The target is the rod shape-determining protein RodA from Eikenella corrodens.

Target sequence: MLIQEHQPTSACHIDHYQPGQIEIDGHTYRQAVLLDGGGGVQTVNLHSAAELQAADLALAAASRPEVILIGTGERQQFLHPRIAAAASGIGVECMHTAAAVRTYLLLQSEGRRIWAWLWP

Starting binder: GSKEEEFKKMMEKIKKVVESVEGKPFEEVAPGLKIIFYREFDIAQVFFSDEDPYKYDYEQEVILGIYVFYDKNDEVIRIHYNDFFQ

Structure prediction before any mutation:
């Protein structure tokens, strides 16, 4: 059994989260955002993660991230298995957004390439 | 509240879920585990092998904020604990 304490190593792009609001690089977002793994932030016009379709997941997978992360808002939601399967062997992790933000920062600190949708 | 008491509480949280998921005493599973505590993110993770922990088939939330990740054979790959140090 190996036990380790993680050592913080990187600056964070997501500055703050509270229900209804995500602050990224000094900008405040009150709607869903996409962090595409290349440092870009895009707003997303979908009202909830339940609106994601197979084509969205296939597009995310085409960018070849190590993880697809979905912050589903204040409440946990899961994708239909057929929708998640469109990610073609890339893990899709769904969490409520407070947990997803912390998971994003964890994965980023480990140098992982992440495609993330975050609903405030 | 010593560091020893804190560590014991941390390990009790880990053991409870591992035993529940594996259906075995922790001591039988423990030799193969890697456990990482991410204090700055309030997360702990348990890894069941040296293989890539993000290549899995499905996830399940077994308790609020605690996710178990399985391969195609329903074997556990990783457990992710949110809100671990509260």
């Amino acid at each position: 059994m190996l036990i380790q304490e993680h050592q913080p190593t990187s600056a964070c792009h997501i500055d703050h989260y509270q229900p209804g609001q995500i602050e990224i690089d000094g900008h405040t977002y009150r709607q869903a955002v996409l962090l595409d793994g290349g440092g870009g932030v895009q707003t997303v016009n979908l009202h909830s993660a339940a609106e994601l379709q197979a084509a969205d997941l296939a597009l995310a997978a085409a960018s070849r991230p190590e993880v697809i992360l979905i912050g589903t808002g204040e409440r946990q939601q899961f994708l239909h298995p057929r929708i998640a399967a469109a990610a073609s062997g890339i893990g899709v992790e769904c969490m409520h957004t407070a947990a997803a933000v912390r998971t994003y920062l964890l994965l980023q600190s480990e140098g992982r390439r992440i495609w993330a949708w975050l609903w405030p | 509240g010593s560091k020893e008491e804190e560590f014991k509480k941390m390990m009790e949280k880990i053991k409870k879920v591992v035993e529940s998921v594996e259906g075995k005493p922790f001591e039988e599973v423990a030799p193969g585990l890697k456990i990482i505590f991410y204090r700055e993110f309030d997360i702990a993770q348990v890894f069941f092998s040296d293989e890539d922990p993000y290549k899995y088939d499905y996830e399940q939330e077994v308790i609020l904020g605690i996710y178990v990740f399985y391969d195609k054979n329903d074997e556990v790959i990783r457990i992710h604990y949110n809100d671990f140090f509260q």

All structures and effects on binding described here are computed predictions, not laboratory measurements.

## Step 1: position 33

If tyrosine is introduced in place of the binder's Leu33, predicted binding stays about the same, and the starting design remains the current lead. This loop residue loses its backbone hydrogen bond to the target's Leu2, and binder Met11 leaves target Met1, apparently at little cost.

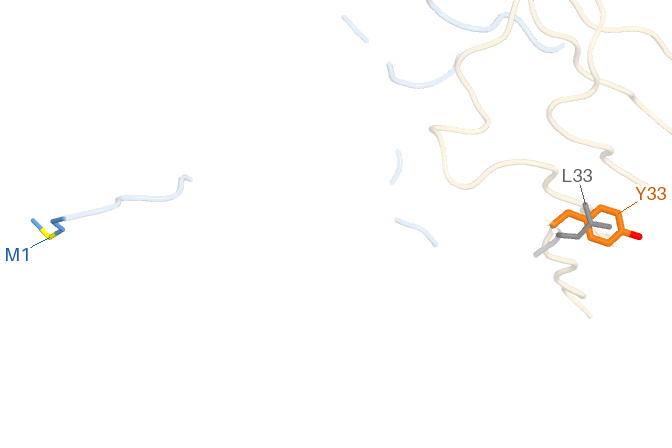
Tyrosine in place of Leu33 near Met1, with the old side chain gray, the new one orange and target residues blue. Only one of the repeated predictions is pictured each time, with dashes for its possible hydrogen bonds; the text counts only contacts that most of the models share.

## Step 2: position 41

Bottom line on histidine in place of Phe41: poorer predicted binding. The loop phenylalanine rests against Leu105, Leu106 and Ser109 on a target helix, while its backbone hydrogen-bonds to Arg102. The variant cannot be placed reliably, but a smaller, more polar ring plausibly suits those leucines less well. Phe41 stays.

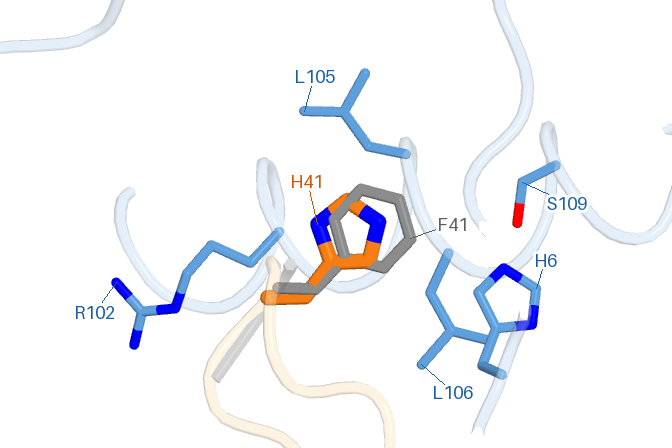
Histidine in place of Phe41, with target Arg102, Leu105, Leu106 and Ser109.

## Step 3: position 26

Swapping in isoleucine for Phe26 leaves an equally good binder in the model, so the edit is not kept. The loop phenylalanine leans on the target's Met1, whereas isoleucine finds no lasting partner. That contact seems to contribute little.

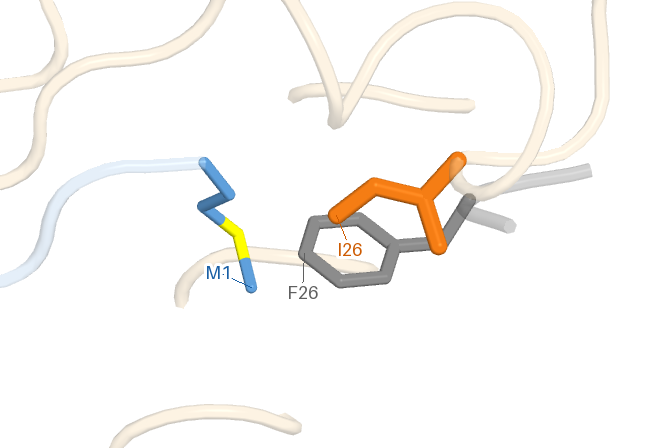
Isoleucine in place of Phe26, near target Met1.

## Step 4: position 54

One would expect the variant with methionine in place of Tyr54 to bind more weakly than the current lead. From its loop, tyrosine lies against the target's Val67, Leu107 and Arg112. A broad ring can cover both aliphatic groups and an arginine, which flexible methionine may do poorly, though the variant's placement is uncertain. Tyr54 stays.

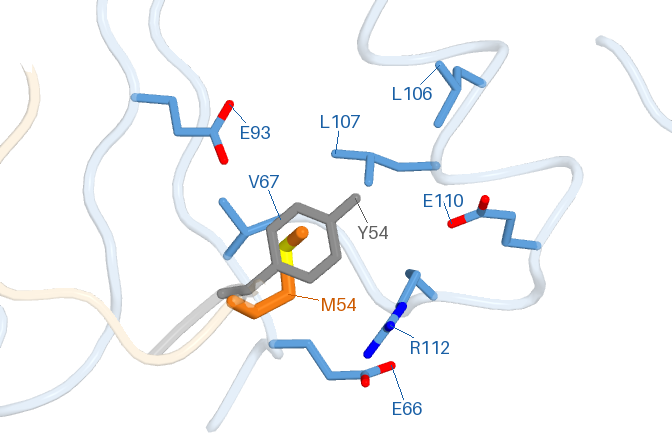
Methionine in place of Tyr54, with target Val67, Leu107 and Arg112.

## Step 5: position 33

With phenylalanine in place of Leu33, predicted binding is essentially unchanged. The backbone hydrogen bond to the target's Leu2 survives, and the ring adds no contact of its own. The edit is set aside.

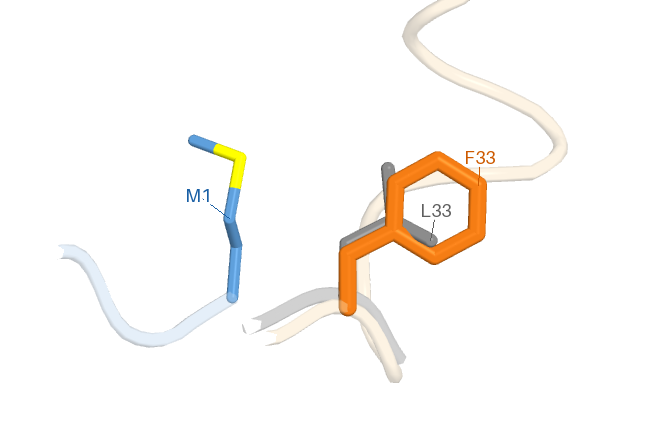
Phenylalanine in place of Leu33, near target Met1.

## Step 6: position 26

The bottom line on tyrosine in place of Phe26 is no real change in predicted binding. Tyrosine only grazes the target's Met1, which binder Met11 also releases, while binder Asp42 gains a salt bridge to target Arg102. Position 26 again looks tolerant, and the current lead stands.

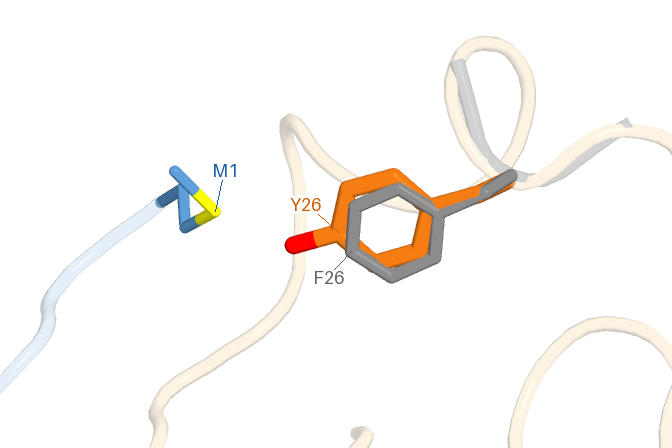
Tyrosine in place of Phe26, near target Met1.

## Step 7: position 54

Swapping in glutamate for Tyr54 gives a weaker predicted binder, and the edit is dropped. A carboxylate could in principle pair with the target's Arg112, but it offers little to Val67 and Leu107, and no dependable arrangement emerges. As with methionine, losing the aromatic ring is the likely problem.

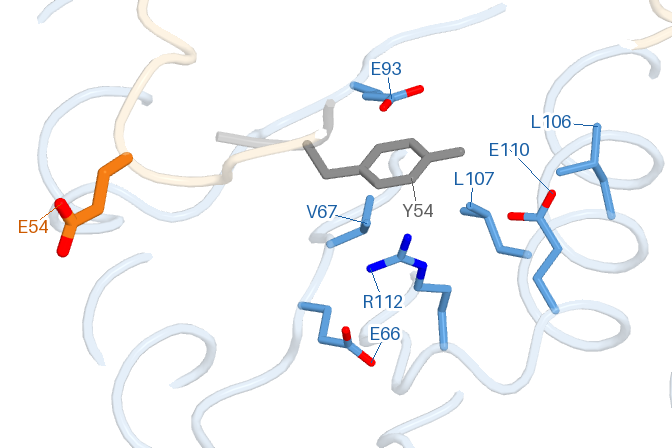
Glutamate in place of Tyr54, laid onto the earlier design's pose, with target Val67, Leu107 and Arg112.

## Step 8: position 36

One would expect tyrosine in place of Ile36 to give about equally tight binding. This first-strand residue trades contact with the target's His6 for Gln4. Elsewhere, binder Asp52 comes near the similarly charged target Glu66, and binder Met11 leaves target Met1. With no net gain, Ile36 stays.

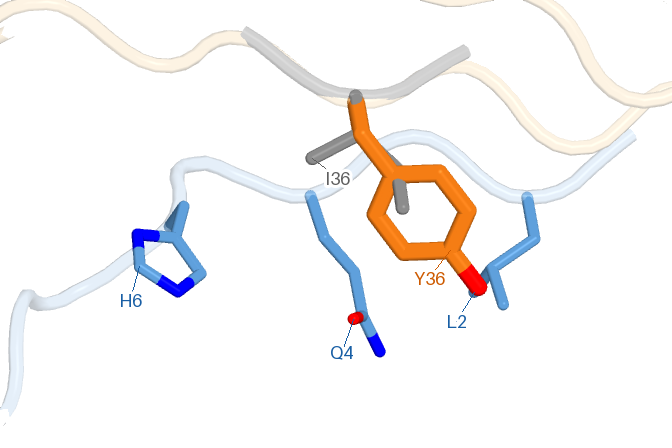
Tyrosine in place of Ile36, with target Leu2, Gln4 and His6.

## Step 9: position 69

If tyrosine is introduced in place of Phe69, predicted binding improves. The ring, on the binder's fourth strand, already lies against the target's Glu93. Tyrosine preserves that fit and adds a hydrogen bond to the glutamate, presumably through its hydroxyl, which would explain the gain. This variant becomes the current lead.

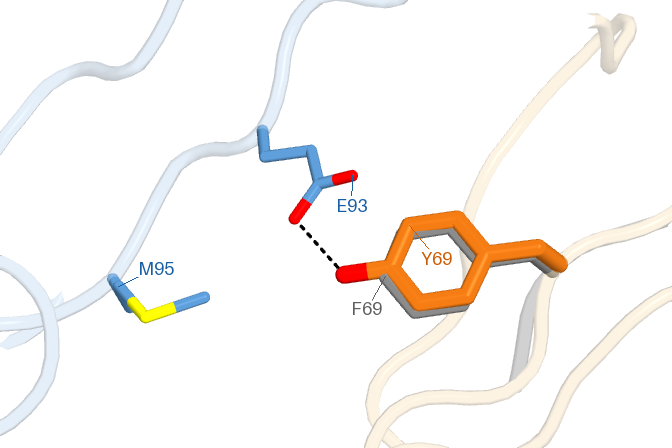
Tyrosine in place of Phe69, with target Glu93 and Met95.

## Step 10: position 7

Bottom line on tyrosine in place of Phe7: predicted binding is unaffected. This first-helix residue exchanges nonpolar contact with the target's Ile3 for a hydrogen bond to Glu5. Binder Met11 also leaves Ile3, while binder Tyr67 reaches target Phe78. Gains and losses may cancel, and the edit is not kept.

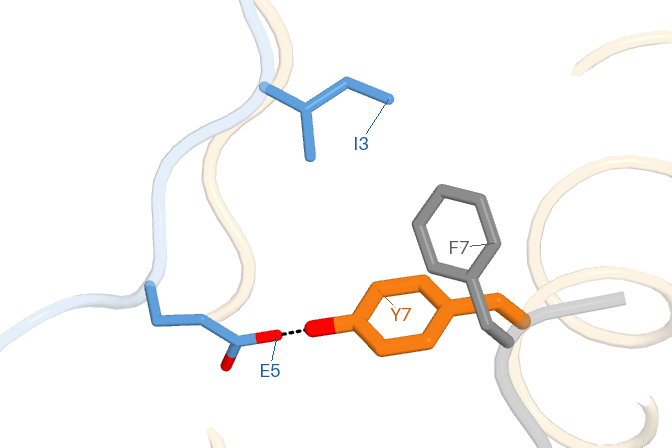
Tyrosine in place of Phe7, with target Ile3 and Glu5.

## Step 11: position 61

Swapping in tryptophan for Glu61 makes a much stronger predicted binder, which becomes the current lead. The third-strand glutamate merely brushes the target's Gln76 and Phe78, and tryptophan holds no consistent contact, so direct packing does not explain it.

Elsewhere, binder Phe41 and Asp42 settle against target Arg102, and binder Tyr67 against Glu93. Hydrogen bonds from binder Tyr38 to target Glu110 and from Tyr67 to target Gln76 disappear. Tryptophan may act indirectly, by changing how the strand sits.

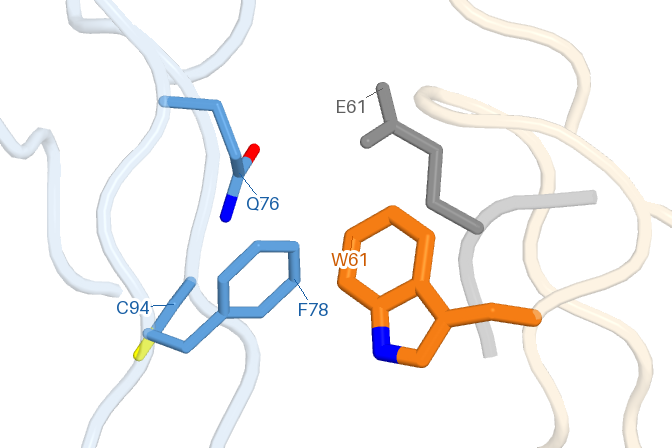
Tryptophan in place of Glu61, with target Gln76, Phe78 and Cys94.

## Step 12: position 41

On this updated background, one would expect histidine in place of Phe41 to bind more weakly. Histidine still meets the target's Leu105 and Leu106 but loses contact with Arg102, and binder His80 lets go of target Thr103. The larger, nonpolar ring seems to seat this region better, so Phe41 stays.

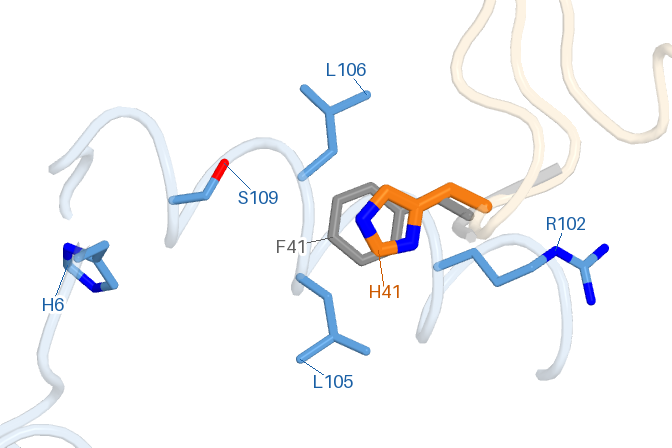
Histidine in place of Phe41, with target Arg102, Leu105 and Leu106.

## Step 13: position 62

If leucine replaces Val62, predicted binding stays about level. Neither side chain engages the target persistently from this third-strand position, so the extra carbon apparently has nothing to offer. Valine is retained.

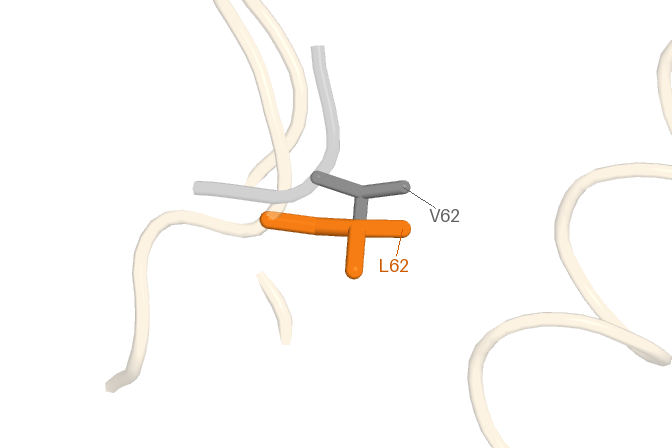
Leucine in place of Val62, with no target residue close enough to draw.

## Step 14: position 33

The bottom line on tyrosine in place of Leu33, now alongside Tyr69 and Trp61, is greatly improved predicted binding and a new current lead. As in step 1, the backbone bond to the target's Leu2 goes and tyrosine finds no stable partner.

The differences lie elsewhere. Binder Tyr38 regains its hydrogen bond to target Glu110, and binder Tyr58 and Gln60 move against target Glu93, while binder Ile36, Arg39 and Phe41 give up contacts. The benefit looks indirect and dependent on background, since the same edit was neutral earlier.

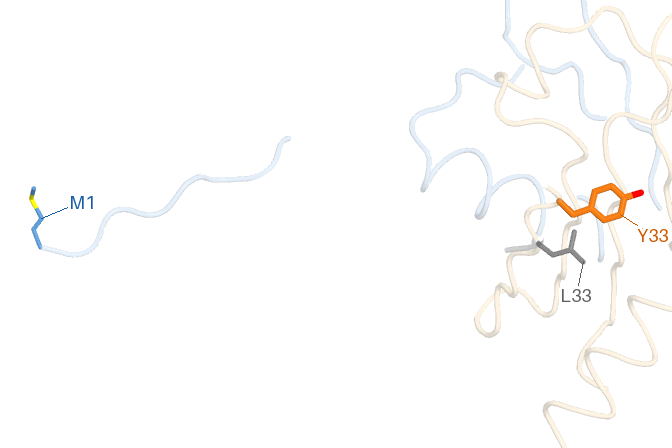
Tyrosine in place of Leu33, near target Met1.

## Step 15: position 60

Swapping in methionine for Gln60 leaves a far weaker predicted binder, so glutamine stays. From the third strand, it touches the target's Glu93 and Cys94 and hydrogen-bonds to the Cys94 backbone. Methionine, lacking the amide, keeps only Glu93, and binder Tyr58 and Val62 slip off target Glu93 and Phe78. The amide probably holds this stretch in register.

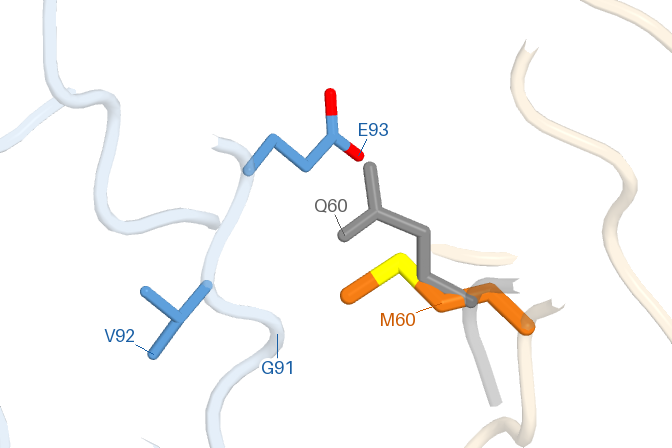
Methionine in place of Gln60, with the old binder laid onto the new pose, beside target Gly91, Val92 and Glu93.

## Step 16: position 52

One would expect phenylalanine in place of Asp52 to bind far more weakly than the current lead. The loop aspartate forms a salt bridge with the target's Arg112, despite sitting near Glu66. Phenylalanine removes both attraction and repulsion, and the model cannot settle on a placement. The bridge seems worth the nearby like charge, and Asp52 stays.

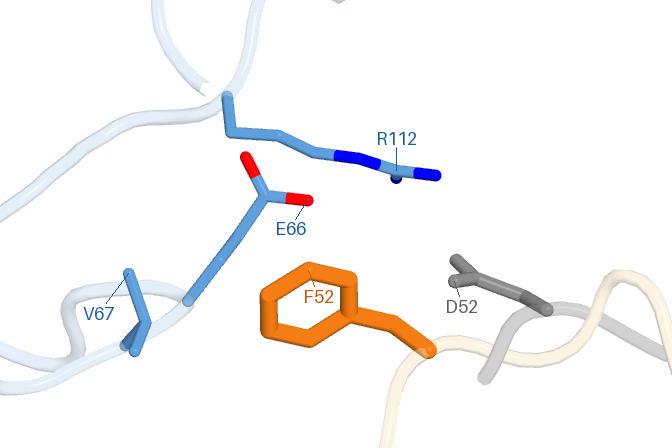
Phenylalanine in place of Asp52, with target Glu66, Val67 and Arg112.

## Step 17: position 69

If tryptophan is introduced in place of Tyr69, predicted binding falls sharply. The bigger ring still touches the target's Glu93 but makes no hydrogen bond to it, and binder Tyr58 loses its own bond to that glutamate. New bonds elsewhere do not compensate. As with phenylalanine, the missing hydroxyl probably matters, so Tyr69 stays.

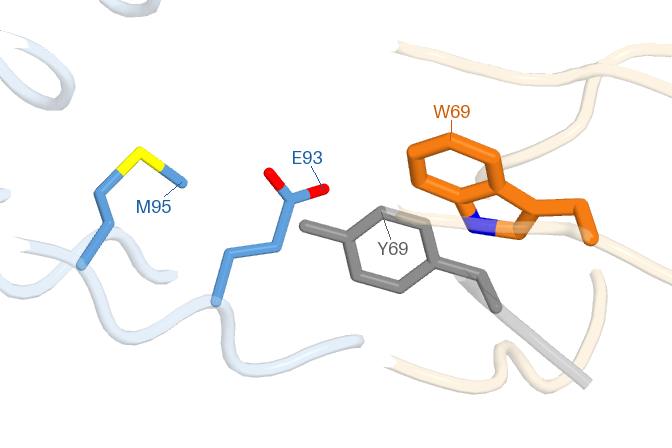
Tryptophan in place of Tyr69, with target Glu93 and Met95.

## Step 18: position 82

Bottom line on leucine in place of Asn82: much poorer predicted binding. On the fifth strand, asparagine sits against the target's Ala99, whereas leucine contacts Met95. Binder Tyr38, Phe41 and Tyr58 lose hydrogen bonds to target Glu110, Arg102 and Glu93, respectively, despite new pairings elsewhere. The greasier side chain may shift the whole fit, and it is not kept.

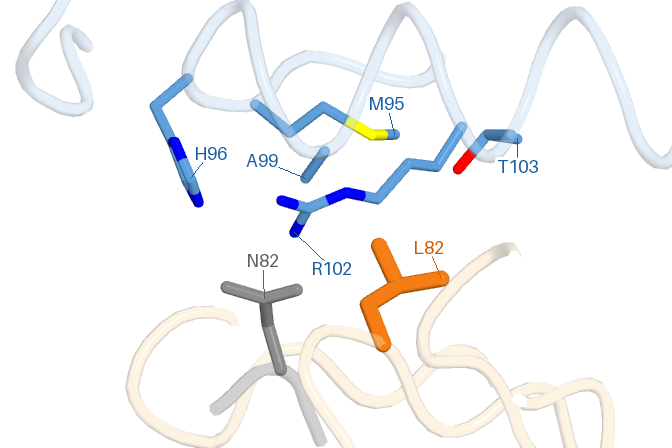
Leucine in place of Asn82, with target Met95, Ala99 and Arg102.

## Step 19: position 41

Swapping in leucine for Phe41 gives a much weaker predicted binder, and phenylalanine stays. Leucine still reaches the target's Leu105 and Leu106, but the backbone bond to Arg102 goes, as do the hydrogen bonds from binder Tyr38 and Tyr58. Taken with histidine, this suggests that the site needs both the shape and the nonpolar character of a phenyl ring.

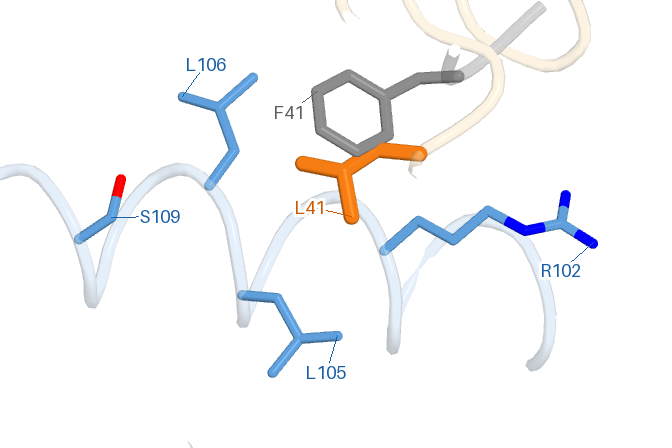
Leucine in place of Phe41, with target Arg102, Leu105, Leu106 and Ser109.

## The final design

The best design comes from step 14 and carries tyrosine in place of Leu33, tryptophan in place of Glu61 and tyrosine in place of Phe69. It is predicted to bind far better than the start, through a confidently modelled interface.

Final binder: GSKEEEFKKMMEKIKKVVESVEGKPFEEVAPGYKIIFYREFDIAQVFFSDEDPYKYDYEQWVILGIYVYYDKNDEVIRIHYNDFFQ

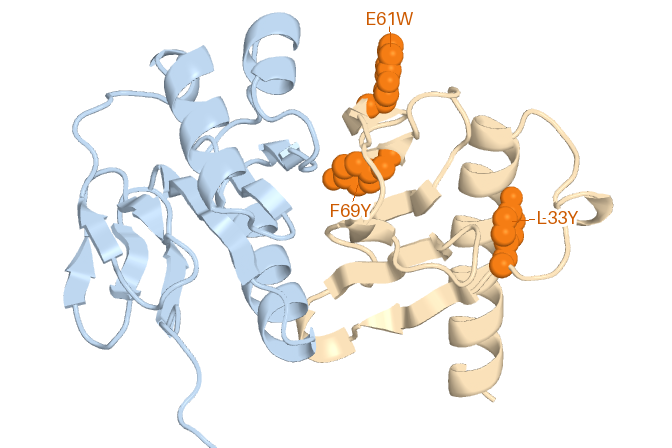
The final complex, with the target pale blue, the binder pale orange and the changed side chains as orange spheres.

## What the target wants

Against the target's helical face, the predictions favor aromatic side chains: phenylalanine at binder position 41 for Leu105 and Leu106, and tyrosine at 54 for Val67, Leu107 and Arg112. Binder Tyr38 and Ile43 also cover target Leu106, while binder Asp52 and Asp83 pair with target Arg112 and Arg102.

Along the target's strand, they favor hydrogen-bonding partners. Binder Tyr58, Tyr69 and Arg78 surround Glu93, and binder Gln60 bonds to the Cys94 backbone. Trp61 and Tyr33 help without evident target contacts, the latter only in the later background, so a neutral edit can deserve a second try.

The predictions argue against giving up the rings of Phe41 and Tyr54, enlarging Tyr69 to tryptophan, or making Asp52, Gln60 or Asn82 hydrophobic. The edits tried at binder positions 7, 26 and 36, facing the target's N-terminus, make little modelled difference.